Biochemist: What surface of the target does the binder cover?

Structural biologist: An acidic stretch of helix and neighboring loop, with an exposed phenylalanine, on a 2Fe-2S ferredoxin from Nitrospirota. All structures and binding outcomes here are computed, and none of these binders has been made or assayed.

Biochemist: The target sequence is: MSMPHVTFLHSQGRSGSVPRNTTLLDAAKELGFPLNHDCGGNASCTTCRVEVQSGGEHLSEIDFEEQDLLDREALSEPWHRLGCQAKVLGDVIVKVPETKWAAPTTEKSEAQGVDIR

The starting minibinder, 94 residues long, is: SRELLIERLAREVVRVLRENEDLFRELVRTGDMENERLLRFAREHALAFRRQGFSRDEAKAVLRQFFNEAKAQGFSQREIIWFIRAIMREFDRQ

Computed backbone of the complex, before any changes:
Amino acid sequence: MSMPHVTFLHSQGRSGSVPRNTTLLDAAKELGFPLNHDCGGNASCTTCRVEVQSGGEHLSEIDFEEQDLLDREALSEPWHRLGCQAKVLGDVIVKVPETKWAAPTTEKSEAQGVDIR
Amino acid sequence: SRELLIERLAREVVRVLRENEDLFRELVRTGDMENERLLRFAREHALAFRRQGFSRDEAKAVLRQFFNEAKAQGFSQREIIWFIRAIMREFDRQ
């Protein structure tokens, strides 16, 4: 049984095979850089949100709480999923908004002194 | 009790879904969230929750119980969530 292939479209993009039923969040962690997940994967924020480009039928069906949060945040389009909730069941390509990819540690260390006001 | 009220309201949502399953199946297939019958049913349930003084969390508790019961009766998750979304949208408008 072949493992699902996941592609994360991003400037630091990653792709690879992960076990079936791996969340997109965990898949990102296995492939290099974790998605931002301020709420710890609890489906209480949208920081792990991804945009499905293809293979959306290969993700676990959205549960009511995930859909409700996305709707409340005005992200009602069918291609929005929370990476902490969507489990990979087959090949899928998702786009990661640049603000949702966790920065490497060195970038965070160097950014401390940057004037971001 | 509050818990019994939640259970009764959830059964009422299940009843409406069952009595109109062909409609809901069609709406899911076409993606139509603006169907007038859907909006009427959704508004009626949302108003029932509001009349009981339910918080949003209490309304979600009713809808979680509706979800579980409807799944047990063989409705697809897509059908169930379609109705839940309509109800919560109307609840949030009120």

How do they meet?

Structural biologist: Through binder helices 3 and 4. Binder K60, R64, I81 and I84 lie against target F64, while binder R56, K60, R64 and R85 form salt bridges with target carboxylates. Binder Q77 hydrogen-bonds to the target's loop backbone.

Biochemist: Each variant is compared with the incumbent, the best design so far. What do F67S and Q77N do?

Structural biologist: The pair ranks better and becomes the incumbent. Binder F67 only grazes target D63, and serine makes no lasting contact. The shorter N77 still rests on target E61 and hydrogen-bonds to the I62 backbone, but gives up the E61 backbone bond. Neither substitution can be credited alone.

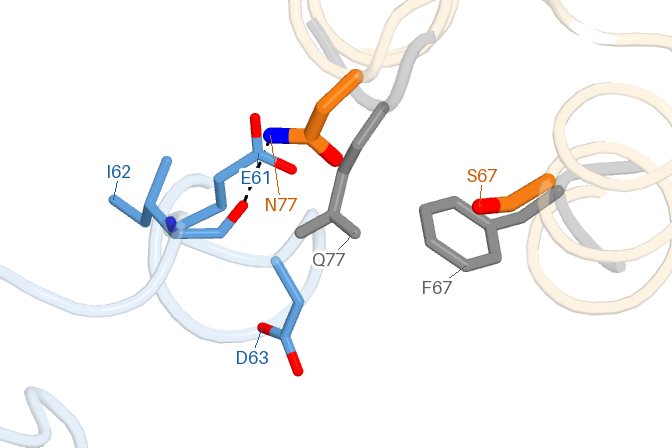
Binder Q77N and F67S are shown near target E61, I62 and D63, with old side chains gray, new ones orange and target residues blue. The close-ups each come from a single predicted structure, whose polar contacts are dashed; the discussion ignores those that don't recur across predictions.

Biochemist: And I80V, in helix 4?

Structural biologist: It comes out ahead in the prediction and is kept. Neither side chain steadily touches the target, but binder K60 now packs against target E65, and binder R64 regains a salt bridge to target D63 that the previous variant lacks. The smaller residue may let the helices settle differently.

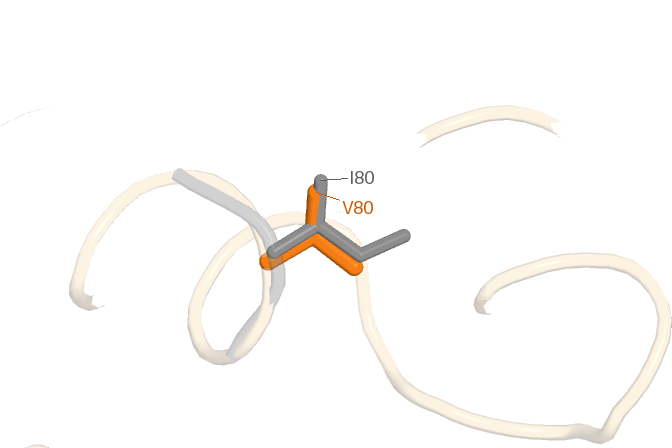
Binder I80V is shown, with no target residue near enough to draw.

Biochemist: What about R56Q with R64I?

Structural biologist: That ranks far worse, with no reliable binding pose. In the incumbent, these helix 3 arginines pair with target D68 (R56) and target D63 and E65 (R64). Removing both charges probably costs attraction to this acidic surface.

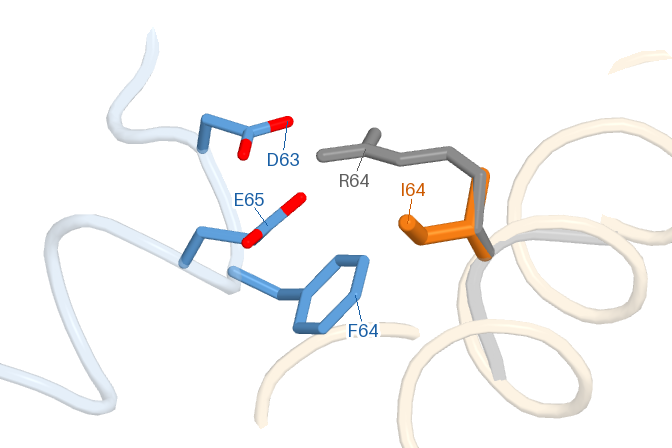
Binder R64I is shown by target D63, F64 and E65, with the variant laid onto the earlier pose.

Biochemist: Suppose helix 3 takes K60F?

Structural biologist: It is inferior by the score and is dropped. The ring lies against target F64, E65 and D68, but cannot form the lysine's salt bridge to E65. Binder R64 also loses target D63. The added packing apparently does not outweigh the lost charge.

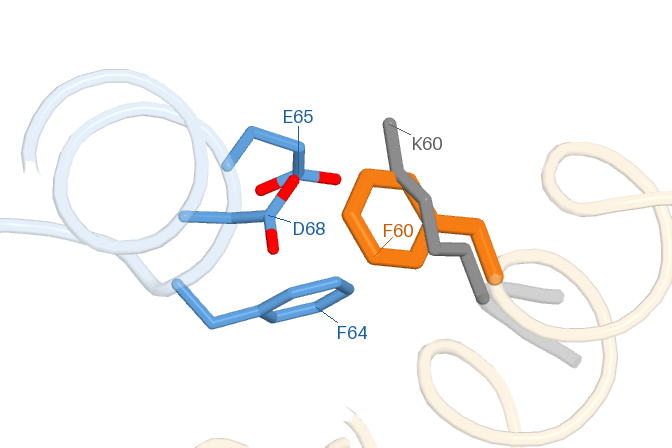
Binder K60F is shown with target F64, E65 and D68.

Biochemist: How does L39Q fare?

Structural biologist: It is predicted to be tolerated, ranking about level, so the incumbent stays. This helix 2 position has no stable target contact with either side chain.

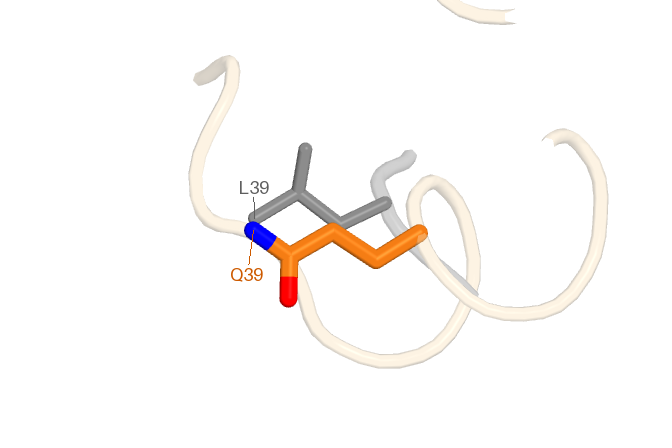
Binder L39Q is shown, with no target residue within drawing range.

Biochemist: And M88R?

Structural biologist: It is predicted to be severely damaging, and the complex cannot be placed with confidence. Binder M88, in helix 4, just brushes target D68. Arginine might seem a natural partner for that aspartate, but perhaps its bulk and charge fit poorly here.

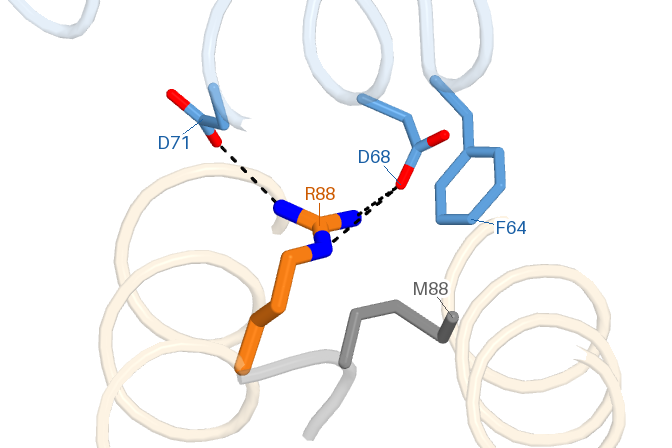
Binder M88R is shown near target F64, D68 and D71.

Biochemist: What happens with F41R and A59V?

Structural biologist: Together they are predicted to be advantageous, making the new incumbent. Neither position, in helices 2 and 3 respectively, holds a target contact before or after. Binder K60 stops packing on target E65, and binder I81 on target I62, so the contacts do not explain the gain.

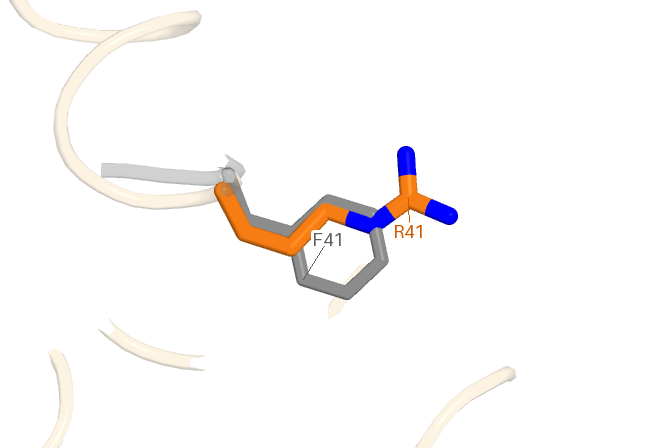
Binder F41R is shown, with no target residue close enough to appear.

Biochemist: Then A46V with K60F?

Structural biologist: This variant comes out behind and is set aside. Binder position 46, in helix 2, stays off the interface. In this incumbent K60 bridges to both target E65 and D68, and phenylalanine trades those bridges for packing. Binder D92 also approaches target D68, a like charge.

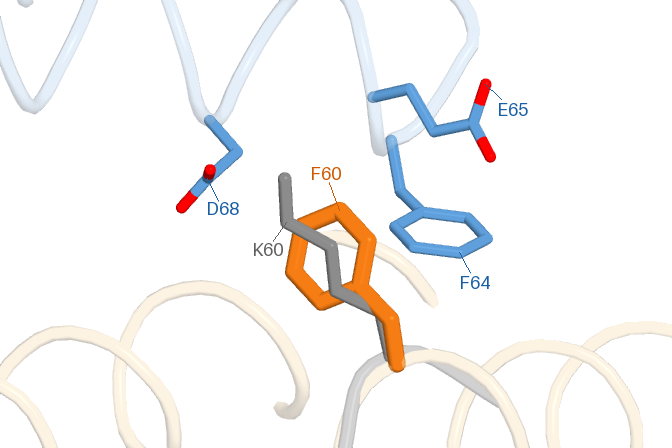
Binder K60F is shown beside target F64, E65 and D68.

Biochemist: And K60F with E90V?

Structural biologist: The ranking is essentially unchanged, and the incumbent stands. F60 makes the same trade, with binder D92 again near target D68. Binder position 90, in helix 4, has no steady contact either way. Losing its negative charge might compensate, but E90V is not seen alone.

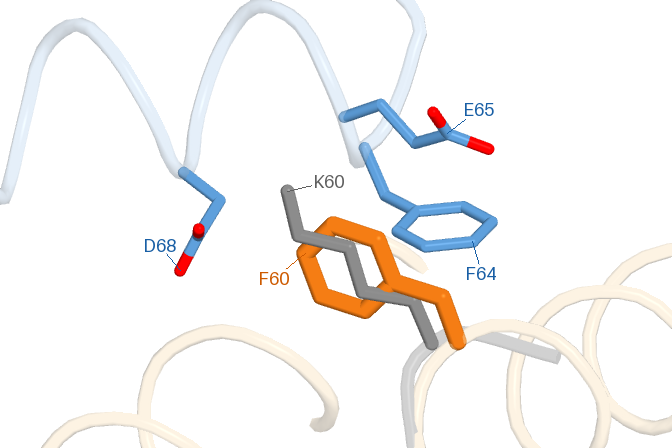
Binder K60F is shown with target F64, E65 and D68, the old binder laid onto the new pose.

Biochemist: What does N77E do?

Structural biologist: It falls far behind in the prediction. Binder N77 hydrogen-bonds to the backbone of target I62. Glutamate loses that bond and puts a negative charge against target E61, where repulsion is likely. Binder L63 also loses its packing on target F64, and binder R64 its bridge to target D63.

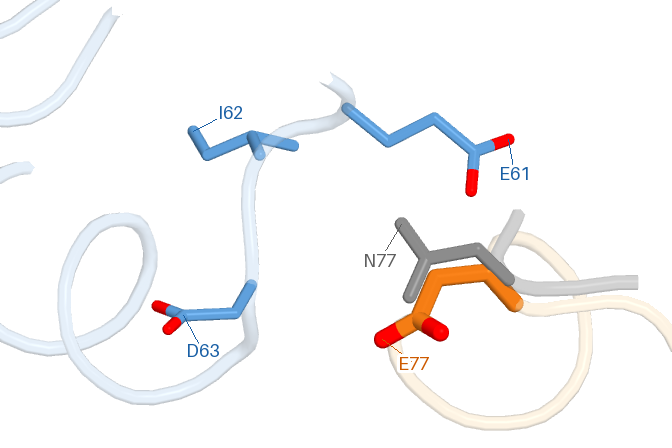
Binder N77E is shown against target E61, I62 and D63.

Biochemist: How about E79R, also in helix 4?

Structural biologist: It ranks worse and is not kept. Neither residue engages the target, yet binder K60 loses its bridges to target E65 and D68. The effect looks indirect, and added positive charge is evidently not enough.

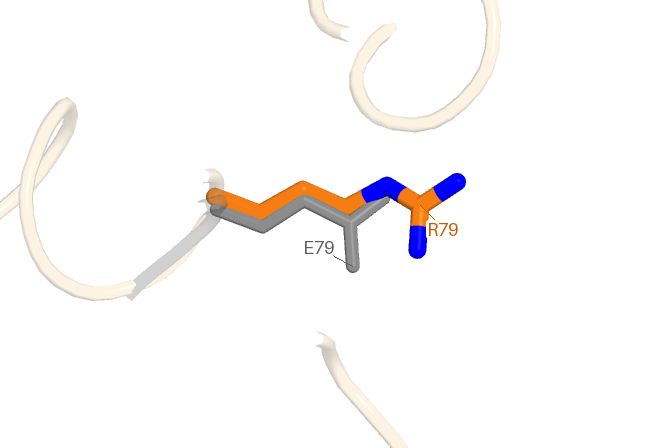
Binder E79R is shown, with no target residue near enough to include.

Biochemist: And L63Y?

Structural biologist: It is greatly inferior by the score. Leucine and tyrosine both pack on target F64 from helix 3, but the variant loses bridges from binder K60 to target E65 and binder R64 to target D63. Binder R85's hydrogen bond to the target S76 backbone goes too. The larger ring plausibly shifts the fit.

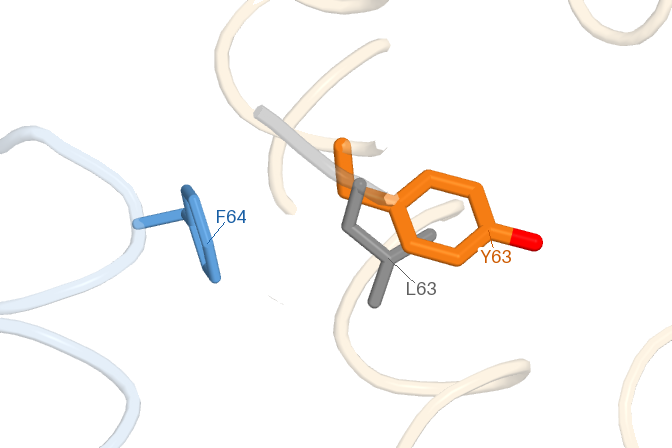
Binder L63Y is shown next to target F64.

Biochemist: What of Q52H with K60F?

Structural biologist: They come out about even with the incumbent, which stays. Binder position 52, in helix 2, makes no steady contact, and F60 again packs on target F64, E65 and D68 without salt bridges. The contacts do not show why this pairing holds level.

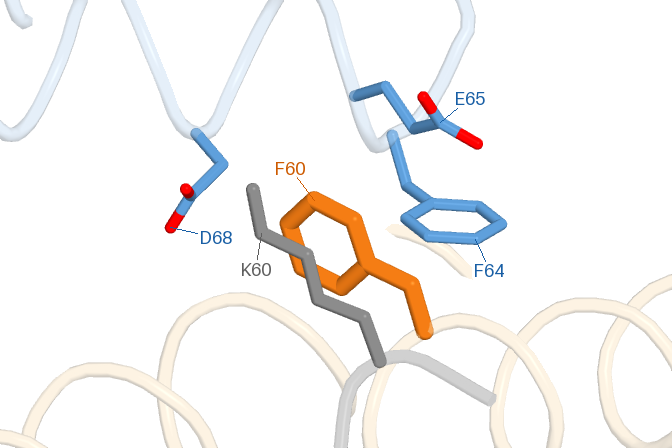
Binder K60F is shown among target F64, E65 and D68.

Biochemist: And R64N?

Structural biologist: The prediction makes it strongly damaging. Asparagine still touches target F64, but the arginine's bridges to target D63 and E65 vanish. This single substitution suggests that the position needs reach and positive charge, consistent with the variant containing R64I.

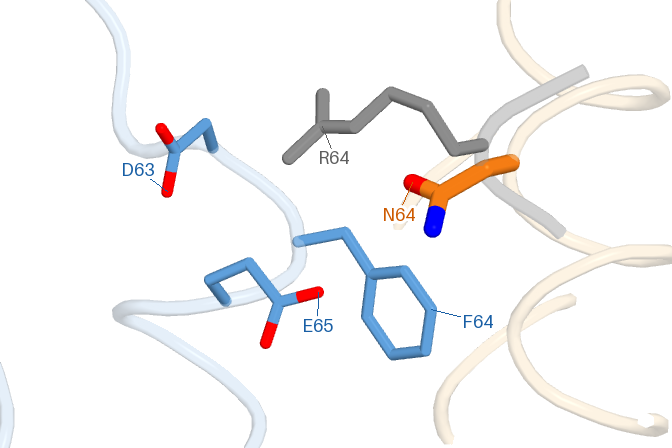
Binder R64N is shown with target D63, F64 and E65.

Biochemist: What about E34F with K60F?

Structural biologist: They are predicted to be tolerated, with no real gain, and are not adopted. Binder loop position 34 stays clear of the target, while F60 swaps salt bridges for packing as before. Binder S67 gains contact with target F64, and binder I81 loses target Q67.

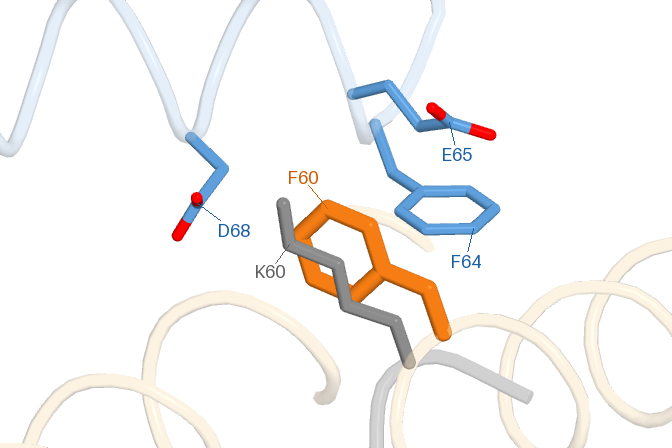
Binder K60F is shown alongside target F64, E65 and D68.

Biochemist: How do N77K and I84L fare?

Structural biologist: They rank much worse. K77 gains a salt bridge to target D63 and moves its backbone hydrogen bond from target I62 to E61. L84, like the isoleucine, packs on target F64. However, binder K60 and R64 both leave F64, and R64 loses D63. The lysine may compete for that aspartate, though either substitution could be responsible.

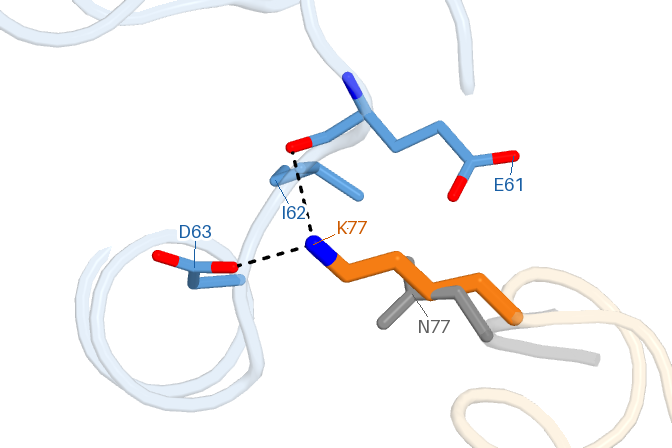
Binder N77K is shown by target E61, I62 and D63.

Biochemist: And R56H with R85N?

Structural biologist: They come out far behind, without a dependable pose. Binder R56 bridges to target D68, despite lying against the like-charged target R72. Binder R85 packs on target Q67, bridges to D71 and hydrogen-bonds to the S76 backbone. Shorter, largely neutral residues probably cannot maintain that network.

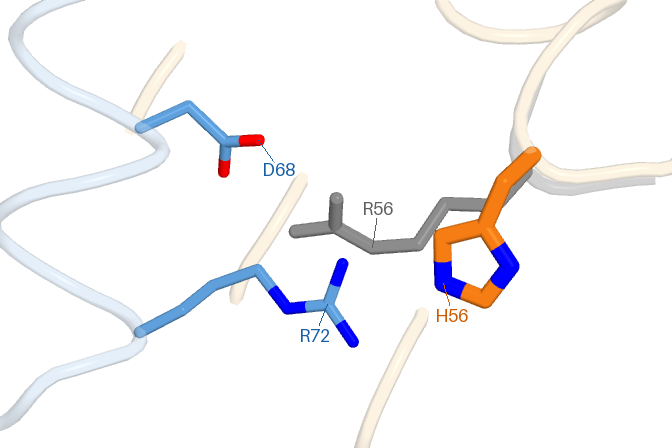
Binder R56H is shown near target D68 and R72, with the variant laid onto the earlier pose.

Biochemist: What about I84F with R85E?

Structural biologist: This pair is predicted to be highly damaging, and no convincing pose emerges. Phenylalanine may crowd target F64, where binder I84 packs, while glutamate would face target D71 with a like charge. Their contributions cannot be separated.

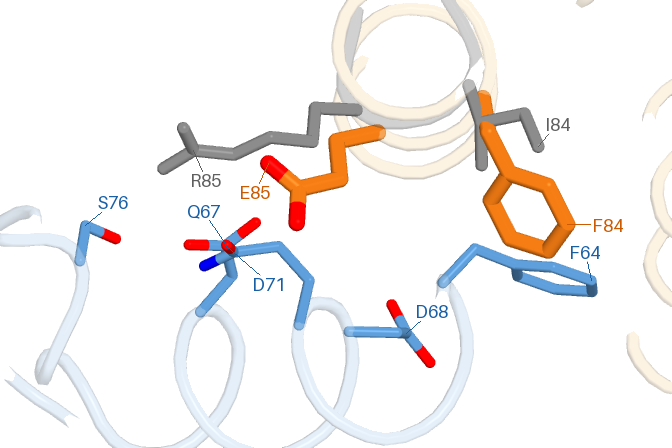
Binder R85E and I84F are shown with target F64, Q67, D68, D71 and S76, the variant laid onto the earlier pose.

Biochemist: Which design is best overall?

Structural biologist: The one carrying F41R, A59V, F67S, Q77N and I80V. It ranks far better than the start, and its interface is confidently predicted.

Its sequence is: SRELLIERLAREVVRVLRENEDLFRELVRTGDMENERLLRRAREHALAFRRQGFSRDEVKAVLRQFSNEAKAQGFSNREVIWFIRAIMREFDRQ

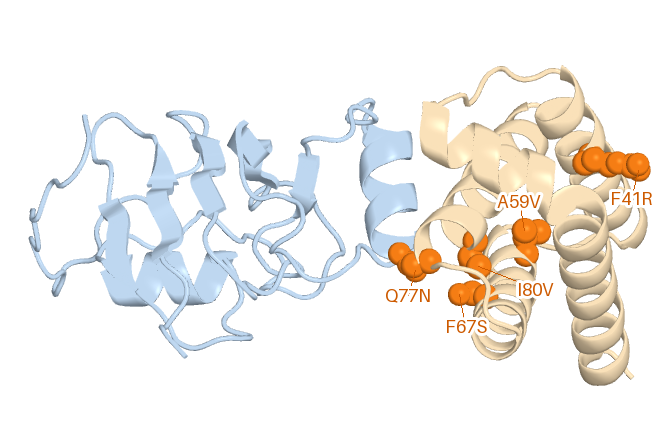
The final complex is shown with the target pale blue, the binder pale orange and side chains that differ from the start as orange spheres.

Biochemist: So what does this target want from a binder?

Structural biologist: The predictions favor aliphatic packing around target F64, from binder L63, I81 and I84, bordered by long, positive side chains. Binder R64 pairs with target D63 and E65, binder K60 with E65 and D68, binder R56 with D68, and binder R85 with D71. The evidence is clearest for R64, since R56 and R85 change only alongside other substitutions. At binder position 77, the favored design has a short, neutral amide bonding to the target's loop backbone.

They disfavor stripping those arginines, glutamate at binder position 77 and tyrosine at 63. Phenylalanine at 60 breaks even at best. Positive charge has to be well placed, as M88R and E79R both rank worse. The predicted gains come largely with changes outside the main contacts, leaving the charged and aliphatic anchors in place.